Side-chain swaps in a nanobody directed at a ubiquitin-like domain

The target is a ubiquitin-like domain-containing protein from unclassified Candidatus Arthromitus.

Target sequence: MVYIQVCIPEKNRIYDFKISTQLNIATLKSLILEAVYNVKYDNEFIRENYLFLSFNDNKKLEDDLTIDDYAIHNGEKFLLI

Starting nanobody, numbered sequentially along the chain: DVQLVESGGGLVNPGGSLRLSCAASGRTSSRMYYGWFRQAPGKEREFVVAIDGDGDTYDAVSLEGRFTISRDNAKNTVYLQINSLRPEDTAVYYCASWEVSRGPGGRLGLNGTYWGQGTLVTVSS

All structures and effects described here come from computational prediction, and none has been measured.

Step 1. After swapping T to R at position 113, in the binder's CDR3, predicted affinity is greatly reduced. T113 lies against target P9 and N12, hydrogen-bonding to the backbone of P9 and, through its own backbone, to N12. The arginine variant has no reliable modelled pose. A long, charged side chain probably cannot replace threonine in so close a fit, and the starting design is kept.

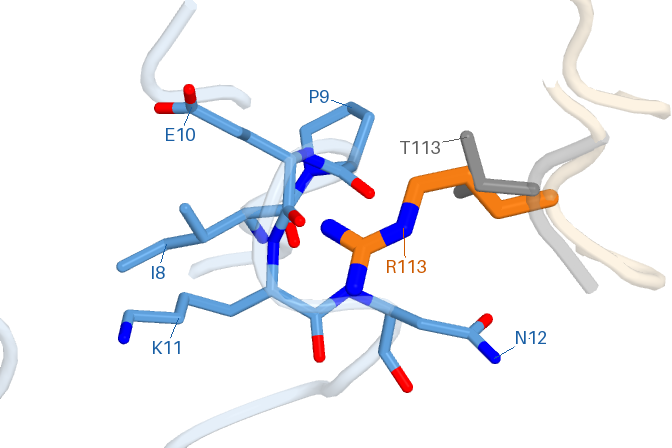
T to R at position 113, overlaid on the earlier pose near target P9 and N12, with the old side chain gray, the new one orange and target residues blue. Dashes in these pictures mark polar contacts in a single prediction; a bond that most other predictions lack is treated as absent in the text.

Step 2. For R to Q at position 107, in CDR3, the predicted outcome is a loss against the starting design. R107 rests on target Q5 and forms a salt bridge with D16, whereas neutral glutamine only grazes target K77. The missing charge pair is the likely cost, and arginine stays.

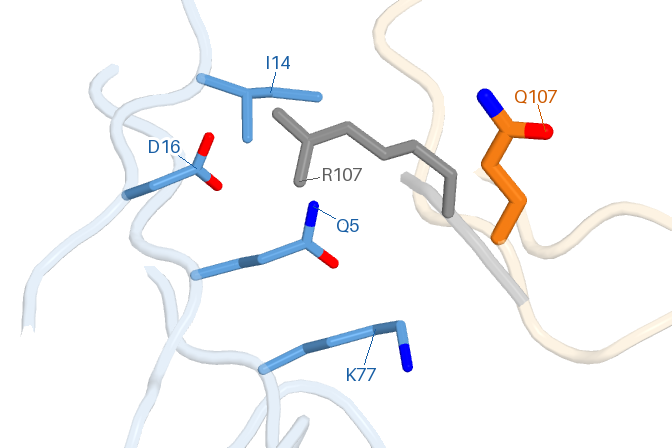
R to Q at position 107, with target Q5, I14, D16 and K77.

Step 3. The sequence containing V to L at position 100, in CDR3, is predicted to bind more tightly. Valine touches only target F55, while leucine, one carbon longer, also reaches C7 and L79. Fuller coverage of this nonpolar patch plausibly explains the gain. This variant becomes the best design so far.

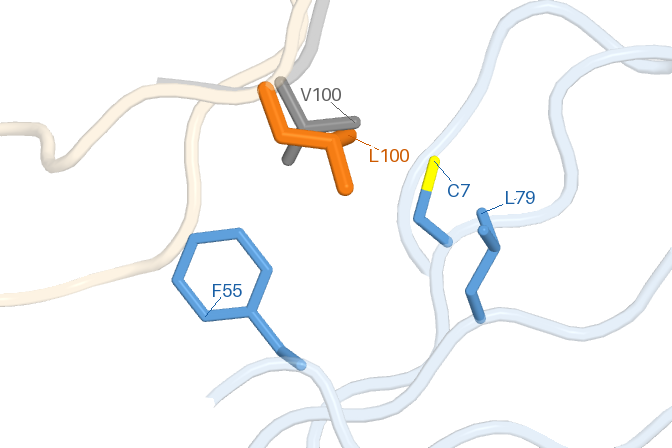
V to L at position 100, with target C7, F55 and L79.

Step 4. With G to R at position 109, in CDR3, modelled binding worsens. Either residue merely brushes target I14, and elsewhere binder E44 gains a hydrogen bond to target Y41. These contacts do not explain the decline. The swap is set aside.

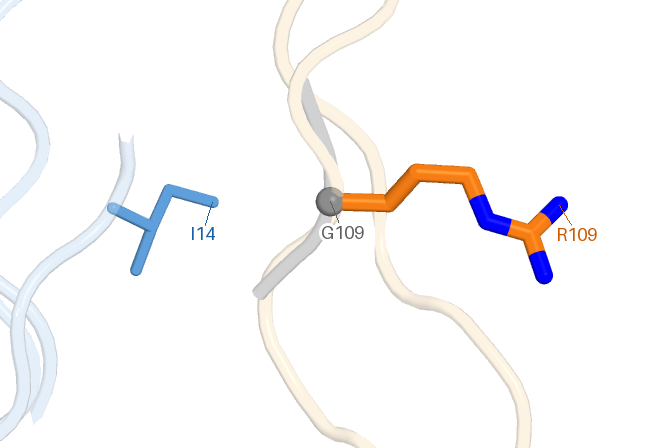
G to R at position 109, with target I14.

Step 5. Under a swap of G to H at position 112, in CDR3, the interface is expected to become much weaker. Glycine scarcely meets target N12, while histidine hydrogen-bonds to it. Binder T113 and Y58 also gain hydrogen bonds, to target N12 and N58 respectively, but framework F37 loses its contact with target E10. The loop may need glycine's flexibility or small size more than it needs extra hydrogen bonds. G112 is retained.

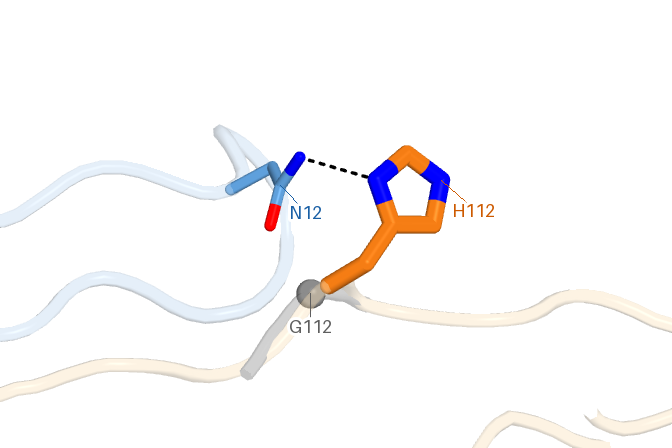
G to H at position 112, with target N12.

Step 6. After two swaps together, G to P at position 53 in CDR2 and G to R at position 109, predicted affinity is improved. Position 53 has no lasting contact with the target before or after, and R109 still only brushes target I14. Since R109 alone is unfavorable on the same background, the gain seems to depend on proline, by itself or in combination. Proline may stiffen CDR2, though the contacts offer no explanation. Both swaps are carried forward.

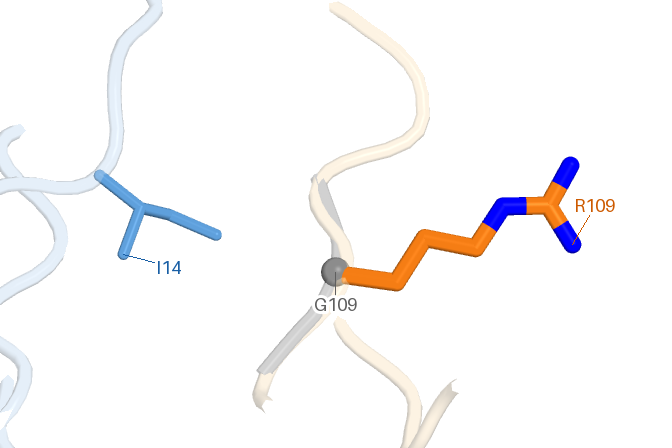
G to R at position 109, with target I14.

Step 7. For L to R at position 108, in CDR3, the computed outcome is a large loss against the best design so far. L108 nestles among target I14, F55 and K77, and its backbone hydrogen-bonds to Q5. With arginine, the complex cannot be modelled with confidence. A positive charge probably suits neither the nonpolar neighbors nor the nearby lysine, so leucine remains.

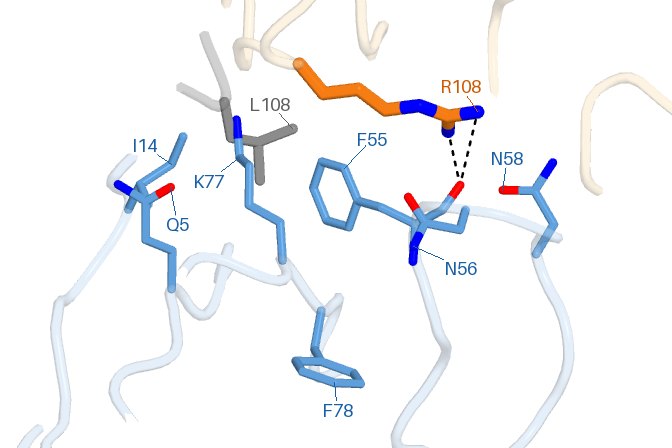
L to R at position 108, with target Q5, I14, F55 and K77 among the residues drawn.

Step 8. The sequence containing L to K at position 100 is predicted to bind far more loosely. Leucine's contacts with target C7, F55 and L79 give way to an uncertain pose. Lysine has the length to reach this patch, but burying its charge there is likely to be costly. L100 is kept.

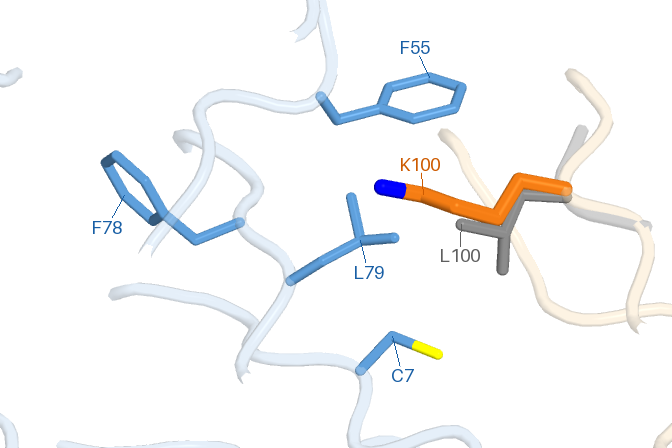
L to K at position 100, overlaid on the earlier pose, with target C7, F55, F78 and L79.

Step 9. With Y to W at position 33, in CDR1, predicted binding improves. Tyrosine hydrogen-bonds to target N58 and lies against both N58 and L79. Tryptophan gives up the hydrogen bond, keeps both packing contacts and extends to target L53. The broader ring apparently gains more from nonpolar surface than it loses with the hydroxyl. W33 joins the best design so far.

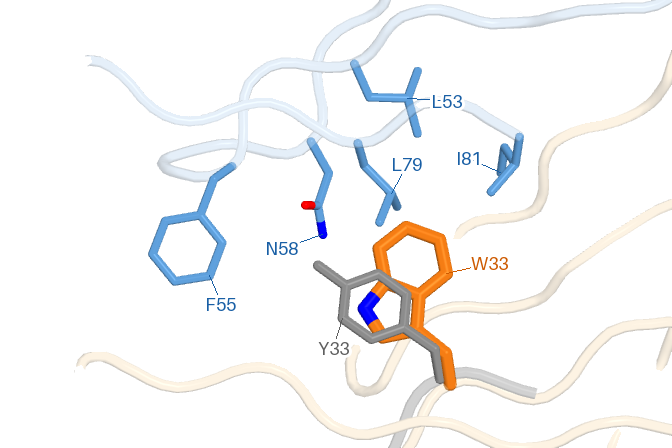
Y to W at position 33, with target L53, F55, N58, L79 and I81.

Step 10. Under T to Y at position 113, the modelled interface becomes much weaker. No dependable pose replaces threonine's close fit against target P9 and N12. Tyrosine also has a hydroxyl, but at the far end of a bulky ring, presumably ill placed for the P9 backbone. Threonine stays.

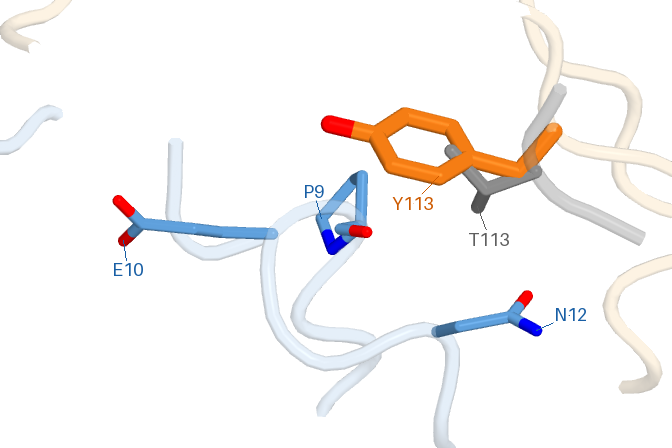
T to Y at position 113, with target P9, E10 and N12.

Step 11. After Y to M at position 58 in CDR2, together with L to N at position 108, predicted affinity is greatly reduced. Binder Y58 lies on target L53 and N58 and hydrogen-bonds to the latter's backbone, while binder L108 sits among target I14, F55 and K77. The variant's pose is unresolved. Methionine lacks the ring and hydroxyl, and asparagine brings a polar amide to a largely nonpolar site. Either could be responsible, and neither is adopted.

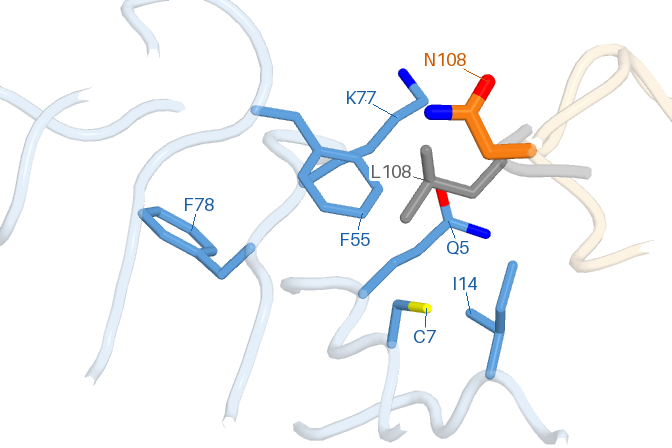
L to N at position 108, with target Q5, I14, F55 and K77 among the residues drawn.

Step 12. For T to N at position 113, the expected outcome is a loss. Asparagine still touches target N12, but the contact with P9 and both hydrogen bonds disappear. Nearby, binder L108 gains packing against target Q5 and binder L110 loses it against target R13. The milder decline than with arginine or tyrosine suggests that small size helps, but that threonine's branched shape and hydroxyl matter too. T113 is retained.

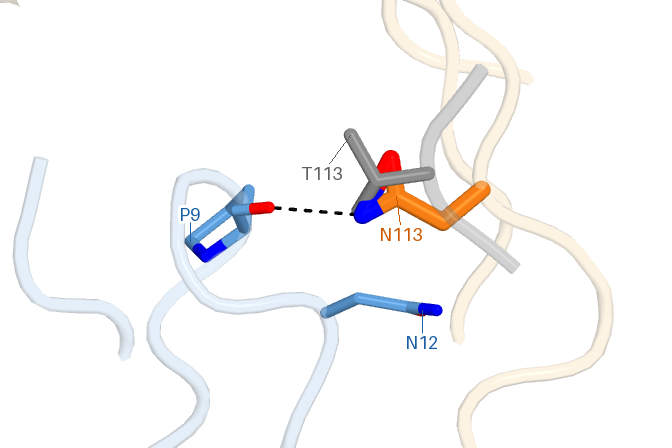
T to N at position 113, with target P9 and N12.

Step 13. The sequence containing A to R at position 50 in CDR2 and T to W at position 113 is predicted to bind far more loosely. A50 just reaches target I81, and T113 fits against target P9 and N12, but the variant has no trustworthy pose. Tryptophan fits the pattern of poorly tolerated bulk at 113, though arginine beside nonpolar I81 could also contribute. Both swaps are dropped.

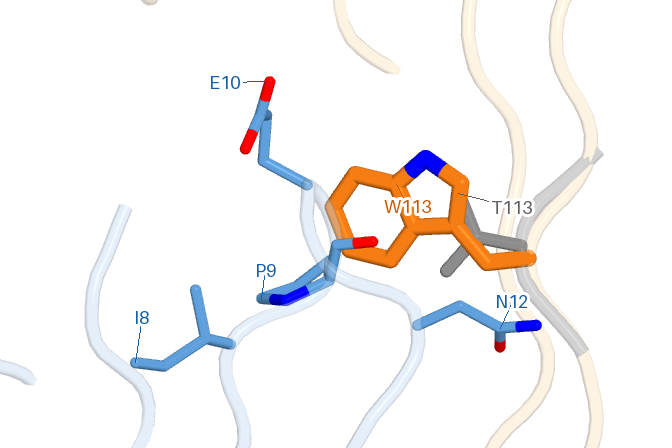
T to W at position 113, overlaid on the earlier pose, with target I8, P9, E10 and N12.

Step 14. With D to V at position 59 in CDR2 and L to M at position 100, computed binding holds about level. Either residue at 59 only skims target L51. Leucine at 100 now touches target C7 and F55, and methionine keeps both while adding L79. Elsewhere, binder S62 gains hydrogen bonding to target E48, and binder Y58 loses its bond to the backbone of target N58. Methionine seems compatible with the nonpolar patch, although the two swaps could offset each other. The best design so far is unchanged.

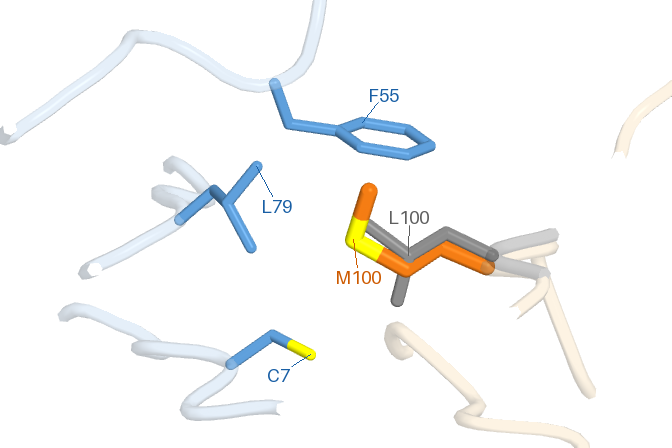
L to M at position 100, with target C7, F55 and L79.

Step 15. Under W to Y at position 98 and R to Y at position 109, both in CDR3, the interface is expected to become much weaker. W98 rests on target P9, whereas R109 has only a glancing contact with target I14. The variant cannot be placed reliably. Position 98 is the likelier cause, given its closer contact, but this pair alone cannot establish that. Neither swap is kept.

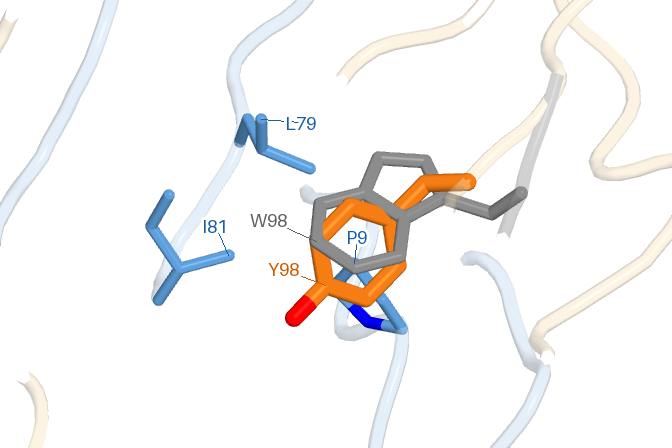
W to Y at position 98, with target P9, L79 and I81.

Step 16. After W to Y at position 98 alone, predicted affinity is greatly reduced, and the pose is again uncertain. This swap is therefore enough to account for the previous step's loss. Aromatic rings pack well against proline, but tyrosine's smaller ring may cover target P9 less effectively or give CDR3 less support. W98 stays.

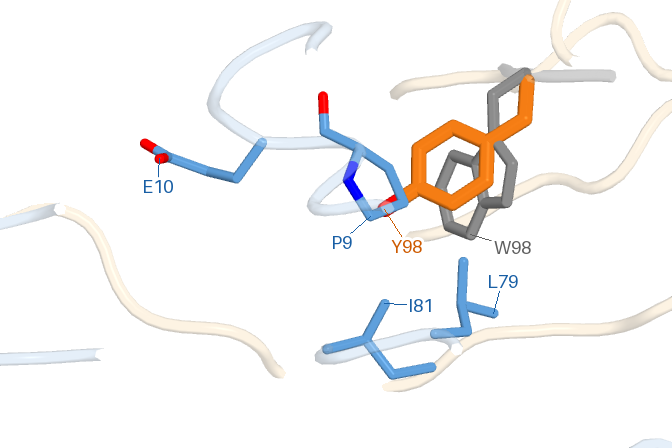
W to Y at position 98, overlaid on the earlier pose, with target P9, E10, L79 and I81.

The best design overall is that of step 9, which carries Y to W at position 33, G to P at position 53, V to L at position 100 and G to R at position 109. It has a confidently modelled interface and is predicted to bind far better than the starting nanobody.

Final sequence: DVQLVESGGGLVNPGGSLRLSCAASGRTSSRMWYGWFRQAPGKEREFVVAIDPDGDTYDAVSLEGRFTISRDNAKNTVYLQINSLRPEDTAVYYCASWELSRGPGGRLRLNGTYWGQGTLVTVSS

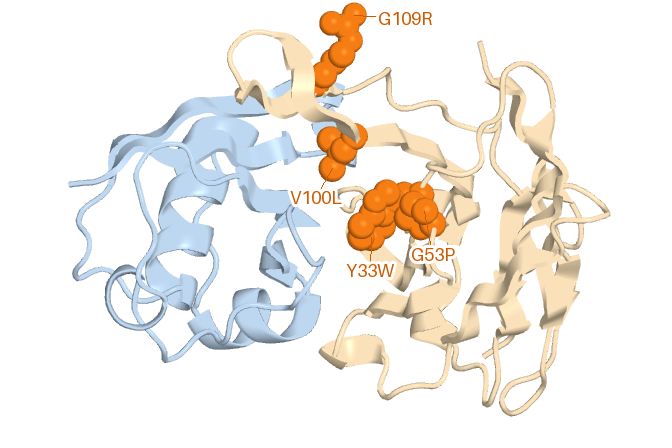
The final complex, with the target pale blue, the binder pale orange and the side chains that differ from the start as orange spheres.

For this target, the predictions favor generous nonpolar coverage of its strand residues. On the binder, that means tryptophan at 33 against target L53 and L79, leucine at 100 against C7 and F55 (methionine may also serve), and leucine at 108 against I14 and F55. They also favor tryptophan at 98 on target P9, threonine at 113 beside P9 and N12, arginine at 107 opposite D16, and glycine at 112. Proline at 53 is favored alongside arginine at 109, for reasons the contacts leave open.

Other binder residues carry the modelled interface without having been varied individually. F37, R45 and W115 gather around target E10, with R45 forming a salt bridge, and F47 covers target L51 and I81. Binder D52 and Y58 hydrogen-bond to target N58, V61 and S62 to target E48, and R102 to target N56, while L110 lies across target C7 and N12 to I14.

The predictions argue against positive charge at binder positions 100 and 108, loss of that charge at 107, bulk at 112 or 113, and a smaller ring at 98. They also give little reason to pursue hydrogen bonds at the expense of fit.